# Editing a minibinder against a RelE/ParE family toxin

The target was a type II toxin-antitoxin system RelE/ParE family toxin from Pseudomonadota.

Target sequence: MSTVFSIQFTRRSLDDIQRIKQHIGEENPAAASRVAIQIVATCDRLEYLPERGRPGITPGTRELVSCWPYVIVYRITGSTVEILNIWHSSQDR

Starting minibinder: NSAAAAQTLRLYLMLGGVEEIEEFVRFVMRTDSLEEIRRRIVEIAGKLPEEKRADFLRYLFAFAERFDRRRRAQ

All structures and binding effects described here were computed, not measured.

## G16F

G16F, in binder helix 1, came out ahead of the starting design in the prediction. Glycine had only grazed the target's I37, whereas phenylalanine rested against it. Covering this hydrophobic side chain probably helped, as may replacing a residue that suits helices poorly. Binder L15 lost its backbone hydrogen bond to target S33, but the edit was carried forward.

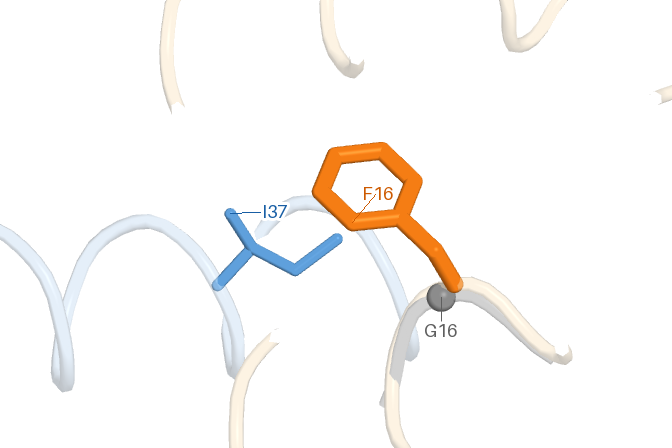
G16F beside target I37, with the old side chain in gray, the new one in orange and target residues in blue. These views use one predicted model apiece and draw its polar contacts as dashes; the description keeps to bonds found in a majority of the models.

## L15F/R66N/R69L

With L15F/R66N/R69L, the modelled interaction became much weaker than in the best design so far, and the binder could not be placed reliably. L15 had lain against target K21, A36 and I37. In helix 4, R66 had formed salt bridges with target D44 and E47, while R69 only brushed target Y48. Lost charge pairing and extra bulk at position 15 were both plausible causes.

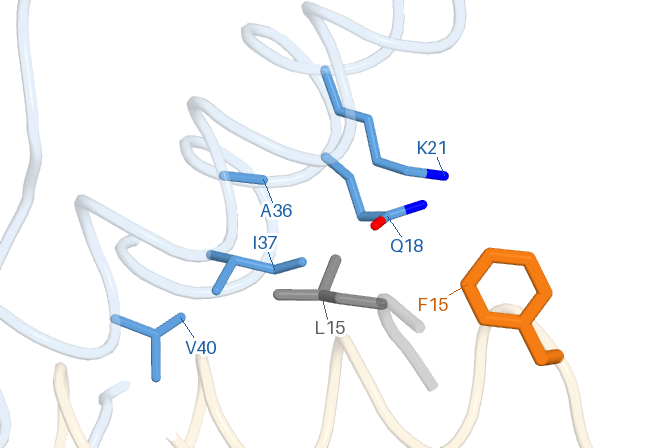
L15F laid onto the earlier design's pose, with target Q18, K21, A36, I37 and V40.

## L15M/R69F

L15M/R69F was inferior by the score to the best design so far. Methionine kept leucine's contacts with target A36 and I37 but lost the one with K21, and F69 made no lasting contact with the target. The unbranched methionine may have filled the site less well, although the effects of the two edits could not be separated.

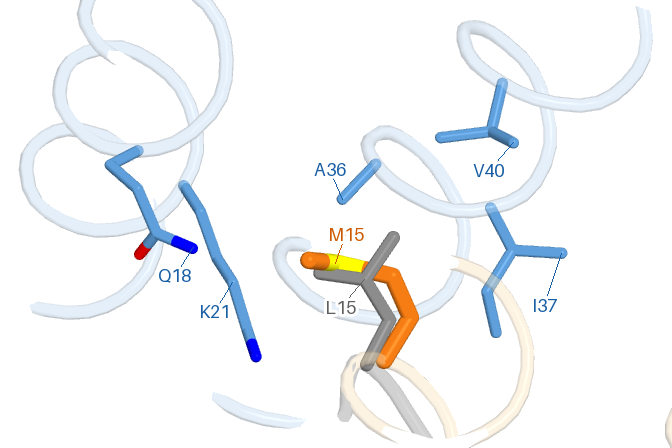
L15M with target Q18, K21, A36, I37 and V40.

## A4G/L11A/L15H

A4G/L11A/L15H fell far behind in the prediction and left the binding mode uncertain. All three edits lay in helix 1. A4 had lightly touched target strand residues S6, I7 and Q8, and L11 had nestled against target F9, L14 and V40. Shortening one leucine and making the other polar probably removed much of the hydrophobic contact, and glycine may have loosened the helix.

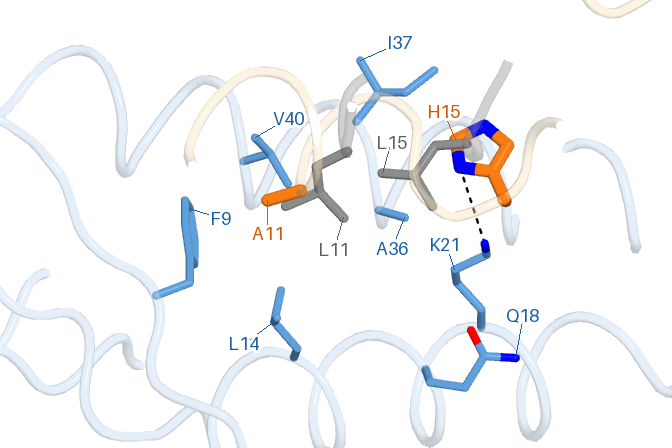
L15H and L11A with target F9, L14, Q18, K21, A36, I37 and V40.

## R66L

R66L was expected to reduce affinity sharply. Leucine still leaned on target E47, but it could not reproduce arginine's salt bridges with D44 and E47. This single edit suggested that hydrophobic contact was a poor substitute for positive charge opposite the acidic patch.

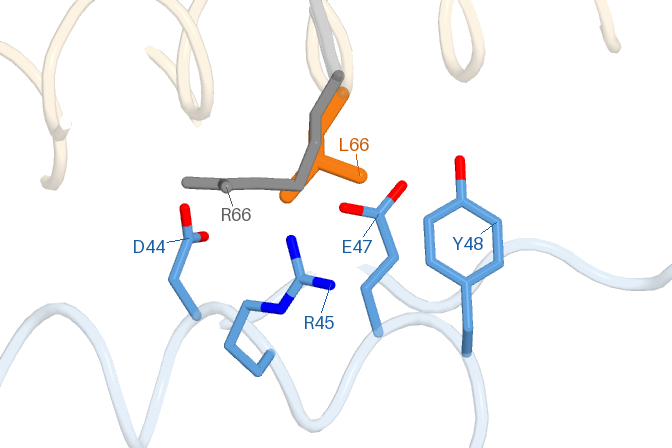
R66L with target D44, R45, E47 and Y48.

## M14S/F61L/F63W

The modelled interaction grew stronger with M14S/F61L/F63W. Binder position 14, in helix 1, and position 61, in helix 4, had no persistent target contact before or after. W63 skimmed target D44, just as F63 had. The contacts therefore did not explain the gain, and no single edit could be credited. All three were kept in the new best design so far.

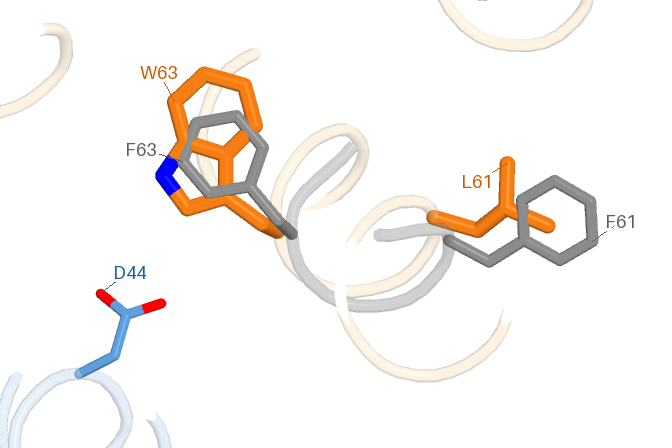
F63W and F61L with target D44.

## T8I/L15R

T8I/L15R was far inferior by the score, and its position on the target was unreliable. T8, in helix 1, had made only glancing contact with target I7, F9, V40 and D44. Arginine at position 15 brought a positive charge to a largely hydrophobic site bordered by target K21. That was a likely mismatch, though the larger isoleucine at position 8 may also have contributed.

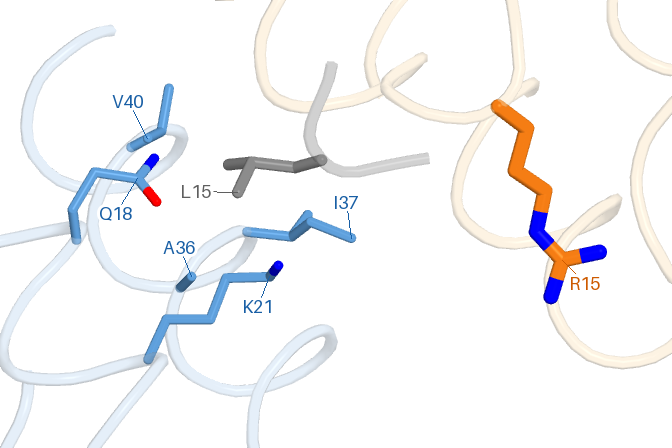
L15R laid onto the earlier design's pose, with target Q18, K21, A36, I37 and V40.

## Y12V/F16M

Y12V/F16M, both in helix 1, was expected to enhance affinity over the best design so far. Y12 had touched target V40 and A41 and hydrogen-bonded to D44. Valine gave up the bond and sat against I37 and V40, while M16 kept phenylalanine's contact with I37.

Elsewhere, binder L15 reached target I17, binder D55 met target R34, and binder N1 gained a backbone hydrogen bond to target S6. R66 no longer lay against target E47. Replacing two aromatic rings with slimmer side chains may have let the helix settle more closely. Both edits were carried forward.

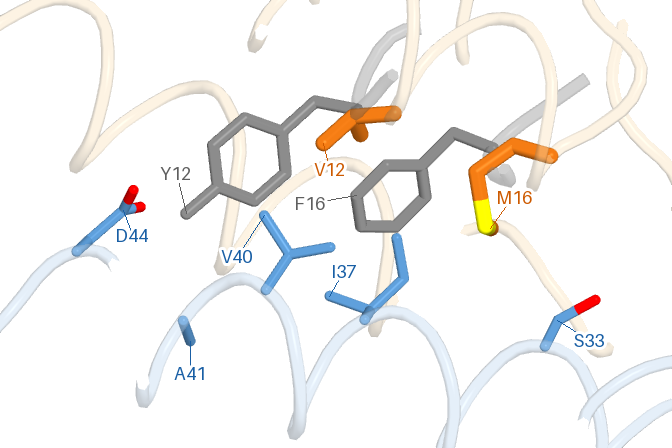
Y12V and F16M with target S33, I37, V40, A41 and D44.

## L15I/K52H

L15I/K52H came out far behind the best design so far, with no dependable placement in the prediction. L15 had been in contact with target I17, K21, A36 and I37, whereas K52, in helix 4, had scarcely reached target S33. Isoleucine branches nearer the backbone than leucine, so shape may have mattered at position 15, but K52H could not be ruled out.

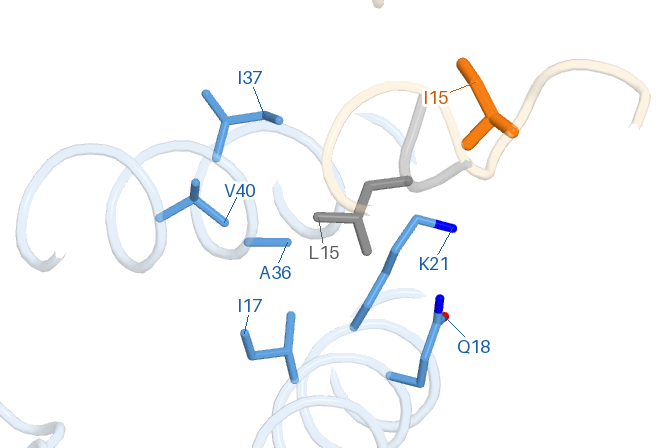
L15I laid onto the earlier design's pose, with target I17, Q18, K21, A36, I37 and V40.

## R66M

R66M made the modelled interaction much weaker. The salt bridge to target D44 disappeared, and methionine lay against target Y48 instead. Binder Y59 also lost contact with target V40 and D44, and N1 lost its bond to target S6. As with R66L, the missing charge was the likely cause, since even a long, flexible replacement did not compensate.

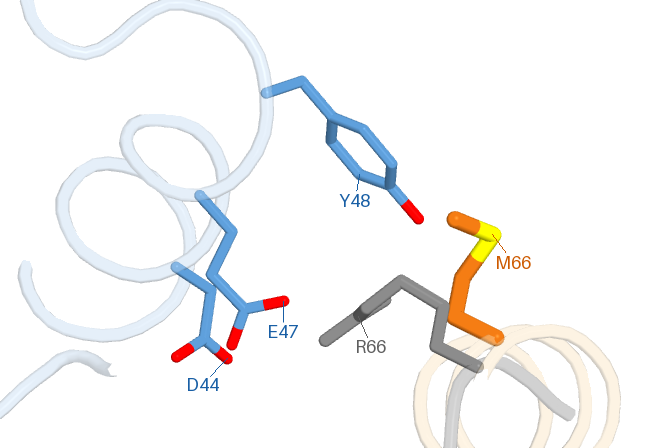
R66M with target D44, E47 and Y48.

## L11A

On its own, L11A was expected to reduce affinity greatly. Leucine had spanned target F9, L14 and V40, but alanine only just reached L14, probably leaving a hydrophobic gap. Binder V12 and L15 both lost target I37, and L15 picked up target Q18. Binder D55 lost its salt bridge to target R34, and binder K52 came close to the like charge of target K21. These wider changes suggested that L11 helped set the binder's position.

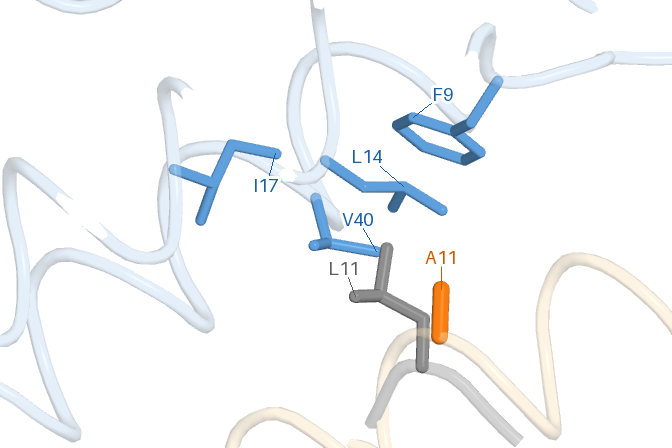
L11A with target F9, L14, I17 and V40.

## L11M

L11M was also far inferior by the score. Methionine touched the same target residues as leucine, F9, L14 and V40, while binder N1 lost its backbone bond to target S6. The contacts hardly accounted for so large a drop. Together with L11A, the result suggested that the site preferred leucine's compact, branched shape as well as its hydrophobicity.

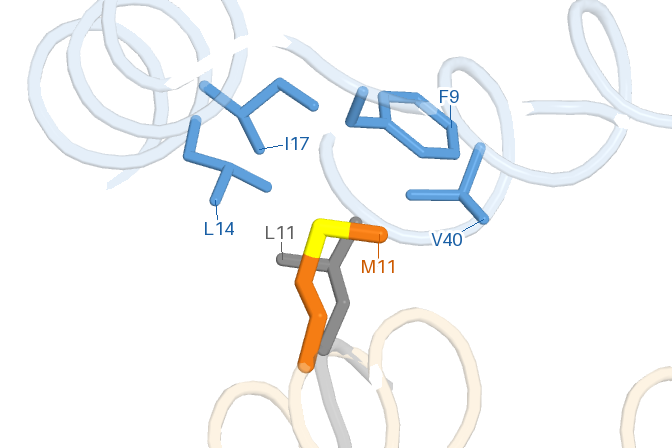
L11M with target F9, L14, I17 and V40.

## V12Y/S14M/M16Q

The prediction put V12Y/S14M/M16Q far behind the best design so far. Tyrosine kept valine's contact with target I37 but lost V40, and Q16 set a polar side chain against I37. Binder S14 had grazed target Q18, whereas M14 found no regular partner. In helix 4, D55 lost its contact and salt bridge with target R34, and Y59 lost target I37. A poorer fit around I37 was plausible, but could not be pinned on one edit.

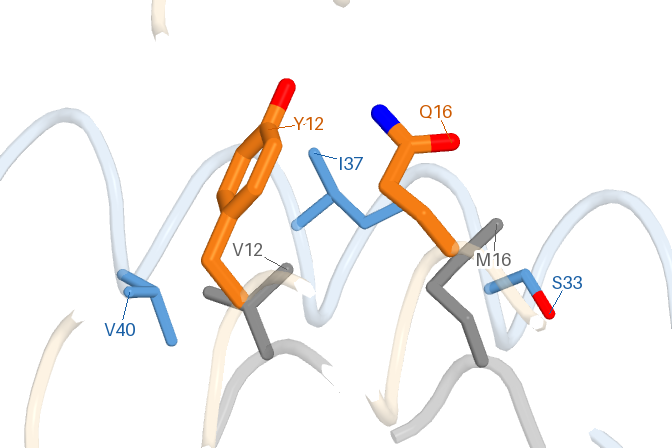
V12Y and M16Q with target S33, I37 and V40.

## M16Y

The modelled interaction weakened greatly with M16Y. Tyrosine still touched target I37, and binder R69 gained a hydrogen bond to target Y48. However, the salt bridge from binder D55 to target R34 was lost, as was Y59's contact with target V40. Phenylalanine had earlier improved on glycine here, so a ring was not harmful in every setting. Tyrosine's hydroxyl, or its bulk in the revised interface, may have disturbed the fit.

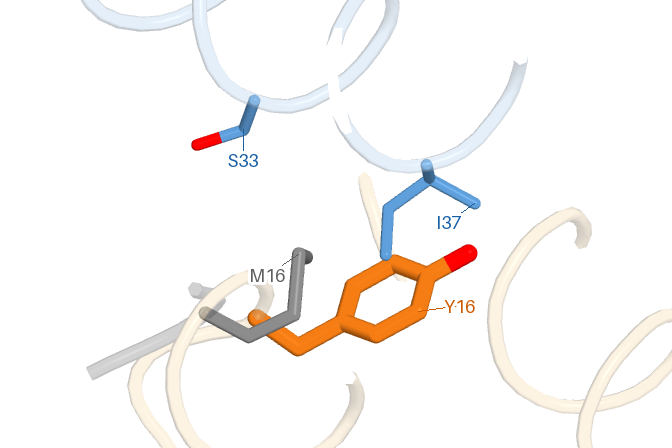
M16Y with target S33 and I37.

## V12Y/L15F/I21K

V12Y/L15F/I21K was expected to reduce affinity substantially. Y12 added target A41 to valine's contacts, and F15 added target V40 to leucine's. Binder position 21, in helix 2, stayed clear of the target with either residue. R66 regained close contact with target E47, but N1 lost its bond to target S6, and Y59 lost both target V40 and its hydrogen bond to D44. The larger rings may have made their extra contacts at the expense of other parts of the interface.

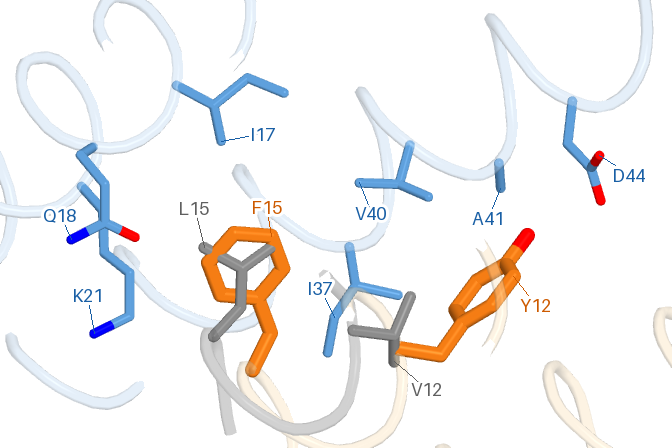
L15F and V12Y with target I17, Q18, K21, I37, V40, A41 and D44.

## R66H/R70Q

R66H/R70Q finished far behind in the prediction, without a trustworthy binding arrangement. R66 had paired with target D44, while R70, further along helix 4, had paired with target E47 and rested on V4. Histidine is mostly uncharged at neutral pH and glutamine is neutral, so the variant probably forfeited both salt bridges.

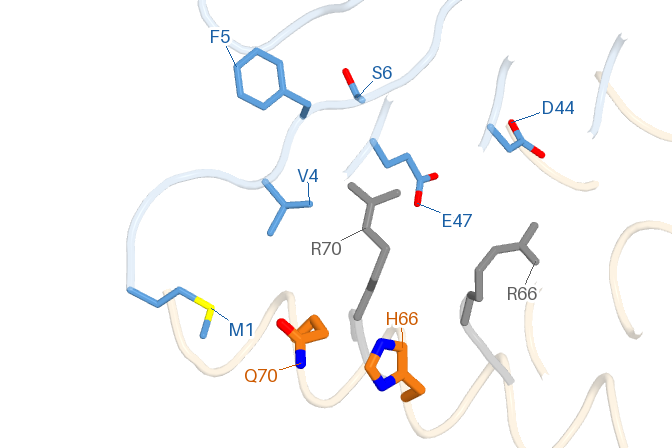
R70Q and R66H with target M1, V4, F5, S6, D44 and E47.

## The final design and the target's preferences

The overall best was the Y12V/F16M variant, which differed from the start by Y12V/M14S/G16M/F61L/F63W. It came out far ahead of the starting design in the prediction, and its interface was modelled with confidence.

Final minibinder: NSAAAAQTLRLVLSLMGVEEIEEFVRFVMRTDSLEEIRRRIVEIAGKLPEEKRADFLRYLLAWAERFDRRRRAQ

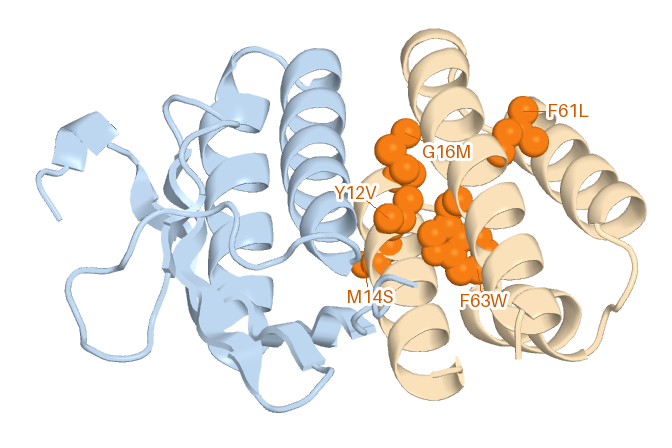
The final complex, with the target in pale blue, the binder in pale orange and side chains that differ from the start as orange spheres.

The predictions favored closely fitting aliphatic side chains on binder helix 1. Leucine at position 11 suited target F9, L14 and V40, and both alanine and methionine fared much worse. Leucine at position 15 covered target I17, K21, A36 and I37. Every variant that replaced it fell behind, though each carried other edits. V12 and M16 were the favored pair around target I37.

On helix 4, the predictions favored complementary charges, with R66 opposite target D44, R70 opposite E47 and D55 opposite R34. Of these, only R66 was edited alone. Binder Y59 lay across target I37, V40 and A41 and hydrogen-bonded to D44, while binder N1 and Q7 bonded to the target strand at S6 and F9. Those three binder positions were never varied, so their importance was inferred only from the structures.

The changes to avoid, by these predictions, were removing the charge at position 66, shrinking or reshaping L11, and placing tyrosine at position 16. Combined edits also argued, less firmly, against polar residues at positions 15 and 16 and against aromatic bulk at positions 12 and 15.